Shaping a minibinder for a bacterial nucleotidyl transferase domain

A tryptophan sits on one helix of this target, a bacterial protein containing a polymerase nucleotidyl transferase domain. A phenylalanine lies a few turns away, with a short strand and acidic loops nearby. The binder was a helical miniprotein of 81 residues. All structures and binding effects here are model predictions, and experiments might show something different.

Target sequence: MDKAKIETILKELKERLTEIYGEDLIEIVLYGSYARGEASEDSDIDIFVLLKKVKNPFKERQKFAQIVWELSLKNDIVISALPVEYEQFQNKSLPIFCQAREEGVMI

Starting binder: QSVSKEKKKRLLRRYISRARRLSEDNEEAFEKLEKALDGSDDDDDDDIIAMVIELIEALVEDGNAEAASFLYDVLFHLLNQ

Predicted structure:
Amino acid sequence: MDKAKIETILKELKERLTEIYGEDLIEIVLYGSYARGEASEDSDIDIFVLLKKVKNPFKERQKFAQIVWELSLKNDIVISALPVEYEQFQNKSLPIFCQAREEGVMI
Amino acid sequence: QSVSKEKKKRLLRRYISRARRLSEDNEEAFEKLEKALDGSDDDDDDDIIAMVIELIEALVEDGNAEAASFLYDVLFHLLNQ
Repeated sequence: MDKAKIETILKELKERLTEIYGEDLIEIVLYGSYARGEASEDSDIDIFVLLKKVKNPFKERQKFAQIVWELSLKNDIVISALPVEYEQFQNKSLPIFCQAREEGVMI
Repeated sequence: QSVSKEKKKRLLRRYISRARRLSEDNEEAFEKLEKALDGSDDDDDDDIIAMVIELIEALVEDGNAEAASFLYDVLFHLLNQ
């Protein structure tokens, strides 16, 4: 999938998430193979959805499950979108967070 | 509907496959789900939905939010088609 199409998908995702979260949406971070420029035809779009507060990540994910599925289906691509509390993303030493901070693309 | 049924089924399989790769357990349940999806016509959605719910519950108990998120997307689609 070309870079312009990915950017279009991510712009629509951000607009839809902003409608849900307003000010609670801090940032959307693209990571993984698309962020590194290494994506293939079978690559997923990997995203952290950084929110001010995440009490229960499973319940939080349900709030935007429809949006992710609609974009996935429309564009024939798997989207991995995980809600993460912004302070946790900034402060934890988990390798995936460190990689996203180093290589990630803020949307 | 503007998207073919085969395209939806392929996307469902890709989501299930991602969840399966992220799971350390539940291999038999995933195999049953994939077989049910592959062999299904539209009429078998209730059985597939039940299998997805059981897998989500198992993954949540395991603390595997990433795997469960892919199956929540599958469940949402099945409930809203």

Each variant was built from the best design so far, called the template, and compared with it. All replacements were in the binder.

The first variant combined K8A in helix 1 with F76H in helix 4. The starting design had no reliable pose, so neither old residue had contacts to assign. The pair was predicted to improve binding and became the template. A8 grazed the target's W69 and L73, while H76 rested against its Q66. Either shedding a long, charged side chain or adding a more polar ring may have helped.

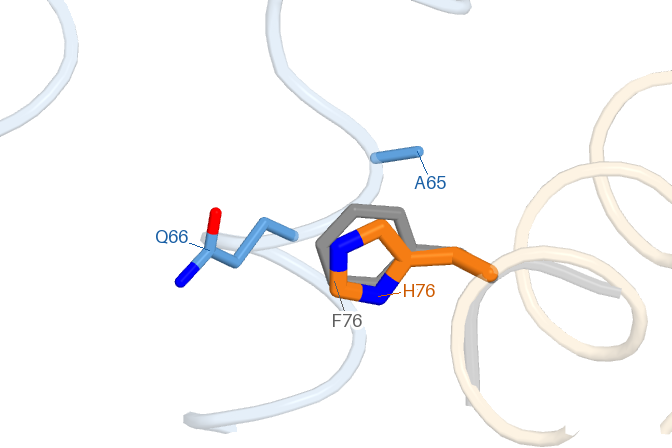
F76H near target A65 and Q66, with the old side chain in gray, the new one in orange and target residues in blue. Only one of the repeated predictions is pictured each time, with dashes for its possible hydrogen bonds; only those that persist from model to model count as bonds in the text.

Next came Y15F with Y72A. Y15 lay against target W69, S72 and V78, hydrogen bonding to S72 and the backbone of I79. The binder's Y72 touched target F58 and Q62 and hydrogen bonded to the latter. The pair was predicted to be harmless but no better, and the template stayed. F15 kept the packing without the hydrogen bonds, and A72 reached only F58. New salt bridges from binder R10 and R18 to target D76 and D46, respectively, may have compensated.

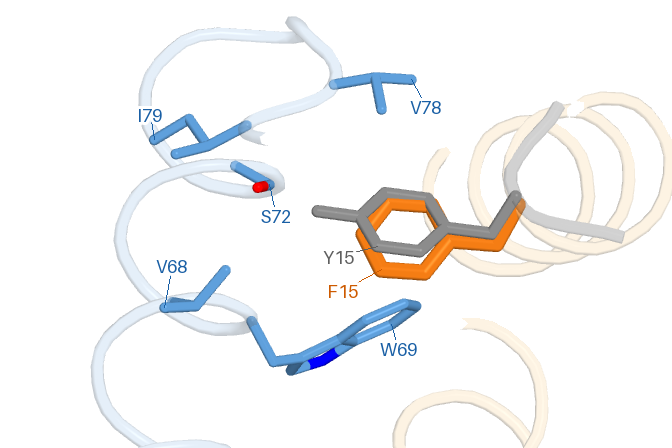
Y15F beside target W69, S72, V78 and I79.

N64E changed a loop residue that only brushed target F58. The modelled interaction got weaker, and the replacement was dropped. E64 found no lasting partner, while binder V60 left target F58 and binder S69 left target R61. Perhaps the asparagine had helped the loop position its neighbors.

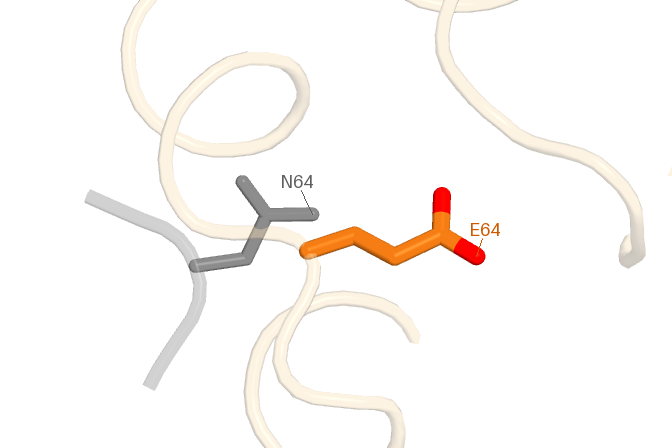
N64E, with no target residue close enough to draw.

R18P replaced a helix 1 arginine that leaned on target V78 and formed a salt bridge with D44. It was predicted to impair binding severely and was discarded. No reliable pose remained. Proline cannot pair with an acid or donate a backbone hydrogen bond, so it probably cost both the bridge and some helical structure.

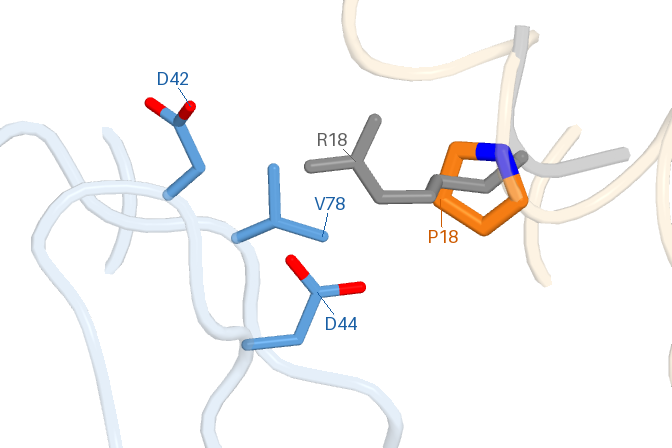
R18P laid onto the earlier design's pose, near target D42, D44 and V78.

L11Y changed a helix 1 leucine nestled against target W69, S72 and L73. This was predicted to be very harmful, and the template was unchanged. The model could no longer place the binder with confidence, suggesting that a broad, rigid ring did not fit there.

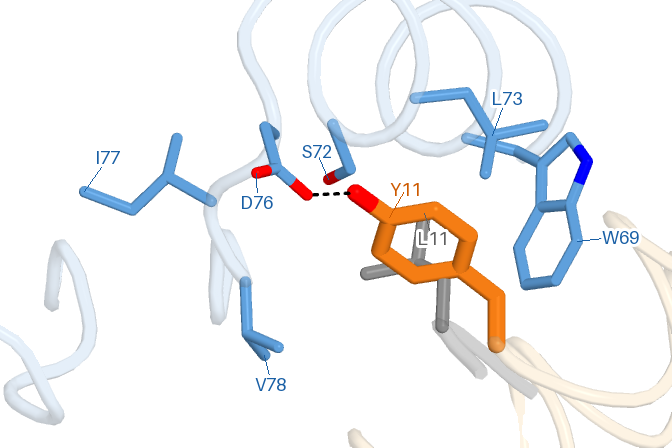
L11Y among target W69, S72, L73, D76, I77 and V78.

A65Y replaced a helix 4 alanine that touched target F58. The modelled interaction got much stronger, and this variant became the template. Y65 covered target P57 as well as F58, and binder I56 also came against F58. The binder's Y72 lost its hydrogen bond to target Q62 but reached target A65. Aromatic rings stack well on proline and phenylalanine, so the tyrosine likely buried nonpolar surface that alanine had left open.

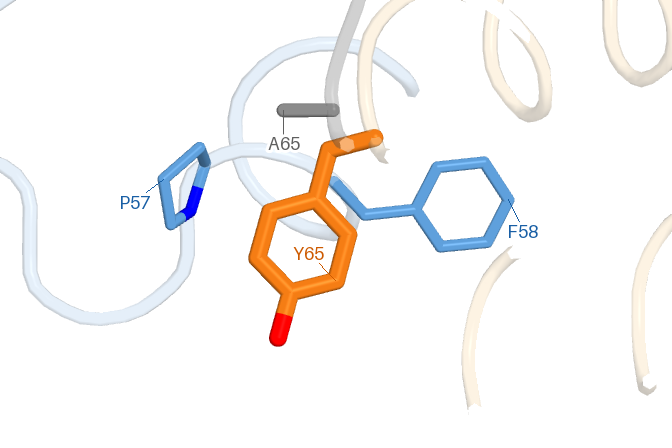
A65Y beside target P57 and F58.

The next variant paired L11M with F70L. L11 still met target W69, S72 and L73, while F70, in helix 4, lay across target V78 and S80. Together they were predicted to impair binding and were set aside. M11 extended its reach to target D76 and I77, but L70 only skimmed V78 and I79. The binder's E66 also left target L82 and sat near the like-charged D46. Losing the ring's coverage of the strand was a plausible cause, though this variant alone could not separate the replacements.

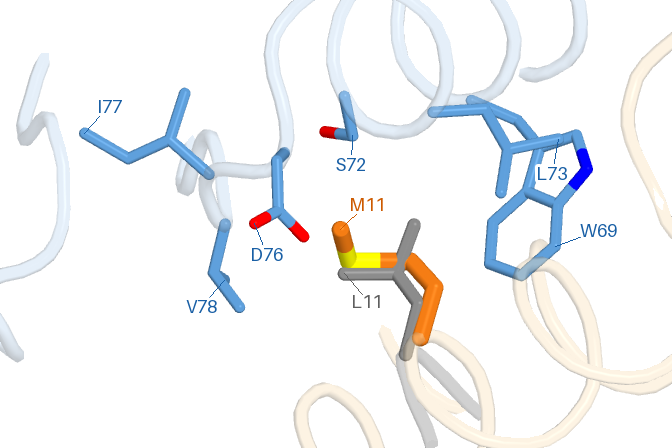
L11M near target W69, S72, L73, D76 and I77.

Y72L and H76T were then tried together. The tyrosine contacted target F58, Q62 and A65, and the histidine contacted target Q66. The modelled interaction held about level, so the template stayed. L72 kept those partners and added target R61, while T76 remained against Q66. New hydrogen bonds from binder R18 to the target's D42 backbone and binder N80 to target Q66 may have offset a lost salt bridge between binder R14 and target D76.

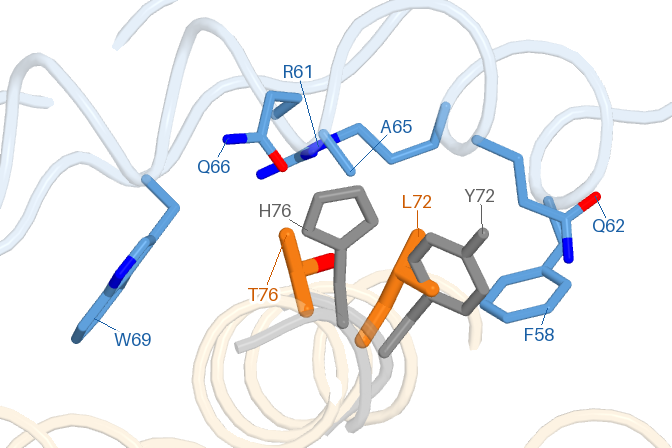
Y72L and H76T facing target F58, R61, Q62, A65 and Q66.

E61D shortened a helix 3 residue with no persistent target contact. It was predicted to be neutral and was not kept. D61 also stayed clear of the target and preserved the charge, which probably explained the indifference.

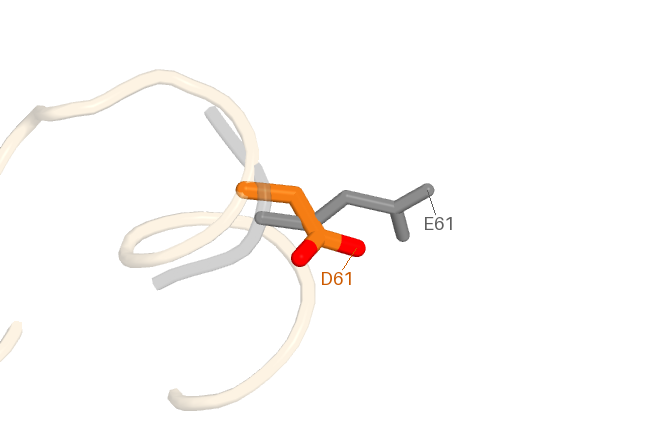
E61D, with no target residue within drawing range.

L11M was then tested alone, again replacing the leucine against target W69, S72 and L73. It was predicted to be helpful and entered the template. M11 retained those neighbors and added target D76 and I77, while binder R14 gained a hydrogen bond to the D76 backbone. A slender, flexible methionine could apparently extend where tyrosine could not fit. This also pointed to F70L as the liability in the earlier pair.

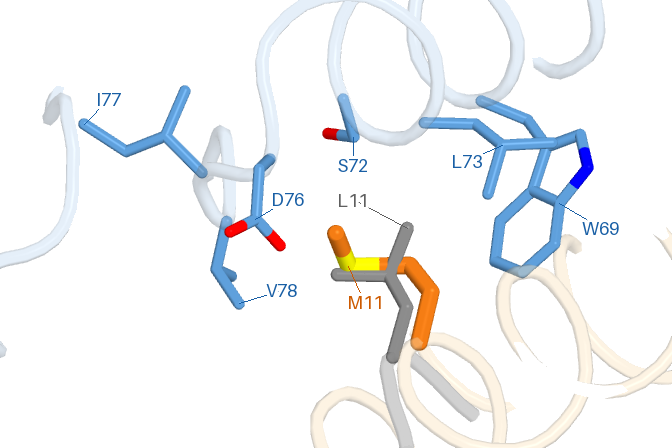
L11M against target W69, S72, L73, D76 and I77.

H76T by itself replaced the histidine resting on target Q66. The modelled interaction got far weaker, and the histidine stayed. T76 lost Q66 and only grazed target A65, and binder M11 slipped off target I77. Threonine is short and less suited to helices, but it had been tolerated alongside Y72L on the previous template, so its cost seemed to depend on its surroundings.

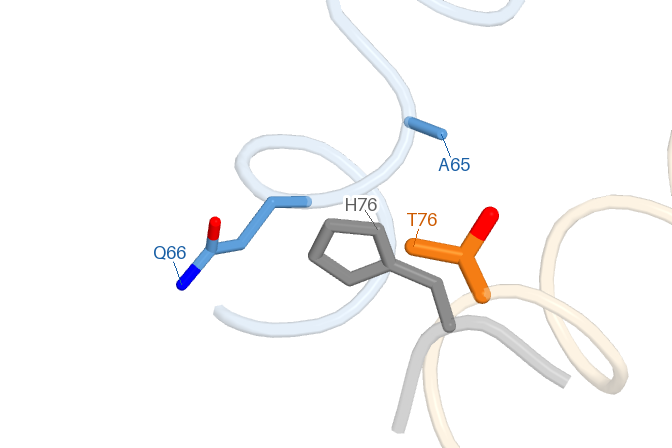
H76T near target A65 and Q66.

I48V trimmed a helix 3 residue that had no regular contact with the target. Predicted binding was essentially unchanged, and the template stood. V48 also lay away from the interface, where losing a methyl group probably mattered little.

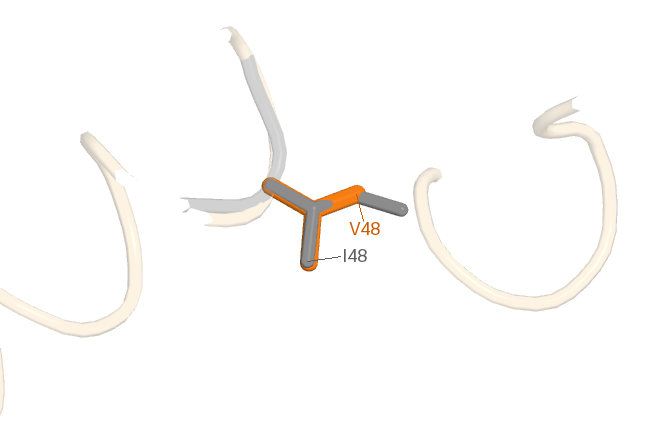
I48V, with no target residue near enough to show.

Y72L alone replaced the tyrosine lying against target F58, Q62 and A65. It was predicted to be strongly harmful and was rejected. L72 still touched all of them, plus target R61, although binder E66 lost a hydrogen bond to target S80. The contacts did not explain so large a drop, particularly as earlier templates had tolerated leucine or alanine here in paired replacements.

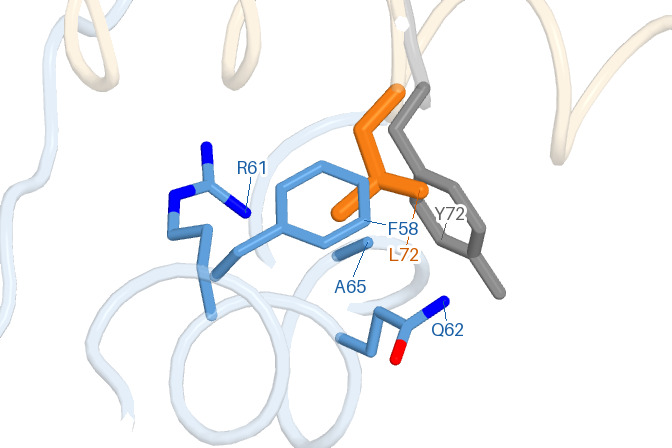
Y72L beside target F58, R61, Q62 and A65.

Another variant joined E66R to Y72L. The binder's E66, in helix 4, hydrogen bonded to target S80 and touched L82, while its Y72 met target F58, Q62 and A65. The pair was predicted to impair binding greatly and was not adopted. R66 kept L82 and traded the hydrogen bond for a salt bridge with target D46, and L72 sat as before. Since Y72L alone had fared about as poorly, the arginine could not be blamed, but its bridge brought no rescue.

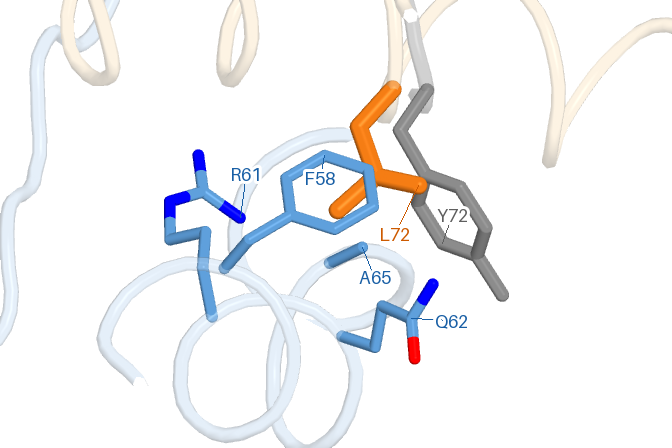
Y72L from the variant with E66R, near target F58, R61, Q62 and A65.

Y15M was also combined with Y72L. Y15 touched target W69, S72 and V78 and hydrogen bonded to S72, and the binder's Y72 again lay by target F58, Q62 and A65. The modelled interaction got weaker, leaving the template in place. M15 held only W69, while L72 again added target R61. The decline was milder than with Y72L alone, perhaps because binder D73 shifted onto target V68 and W69, so there was no clear case against methionine.

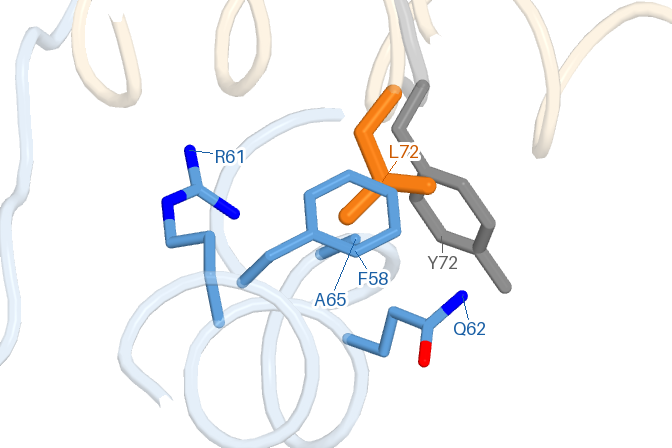
Y72L from the variant with Y15M, near target F58, R61, Q62 and A65.

K7R and K9R changed two helix 1 lysines. K7 leaned on target L73 and hydrogen bonded to its backbone, whereas K9 had no consistent partner. The pair was predicted to be harmless, without a gain, and was not carried forward. R7 kept the hydrogen bond but lost the packing, and R9 remained unengaged. Preserving the charges and that bond was probably enough.

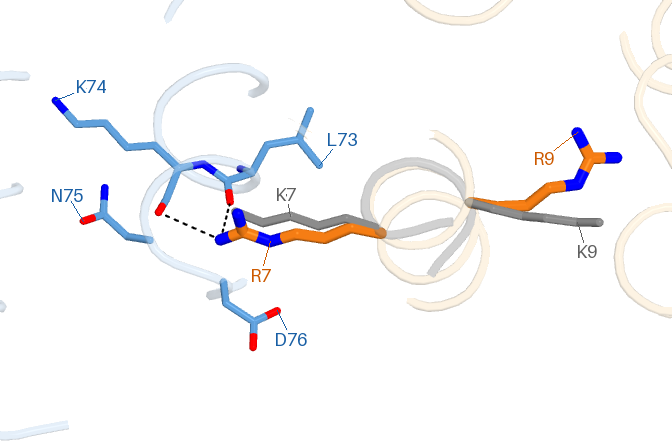
K7R and K9R, with target L73, K74, N75 and D76.

The best design overall carried K8A, L11M, A65Y and F76H. It had a confidently modelled interface and was predicted to bind far better than the start.

Final binder: QSVSKEKAKRMLRRYISRARRLSEDNEEAFEKLEKALDGSDDDDDDDIIAMVIELIEALVEDGNYEAASFLYDVLHHLLNQ

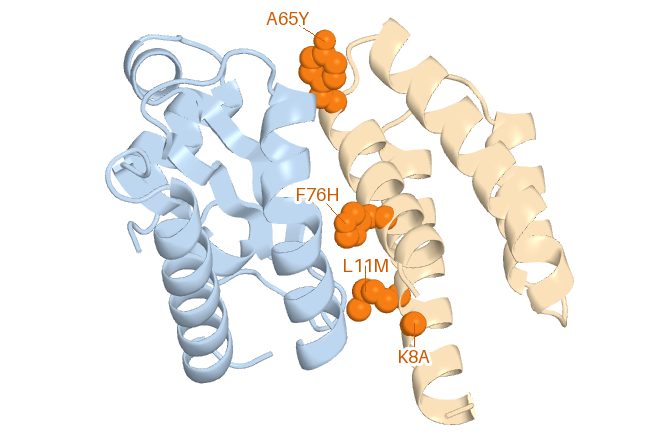
The final complex, with the target in pale blue, the binder in pale orange and side chains that differ from the start as orange spheres.

The predictions favored covering two largely nonpolar patches on this target. Around its W69, L73 and V78, they favored a flexible methionine at binder position 11, with aromatic rings retained at 15 and, less certainly, 70. At the target's P57 and F58, they favored tyrosine at binder position 65, supported by I56 and V60. In the final setting, the binder's Y72 and H76 were also preferred along the target helix bearing Q62 and Q66. Complementary charges bordered these patches, with binder R14, R18 and D73 meeting target D76, D44 and R61, respectively.

The predictions argued against tyrosine at binder position 11, proline at 18, glutamate at 64 and, probably, leucine at 70. Leucine at 72 and threonine at 76 were risky because their effects varied with the rest of the design. Conservative replacements away from the interface offered no predicted gain.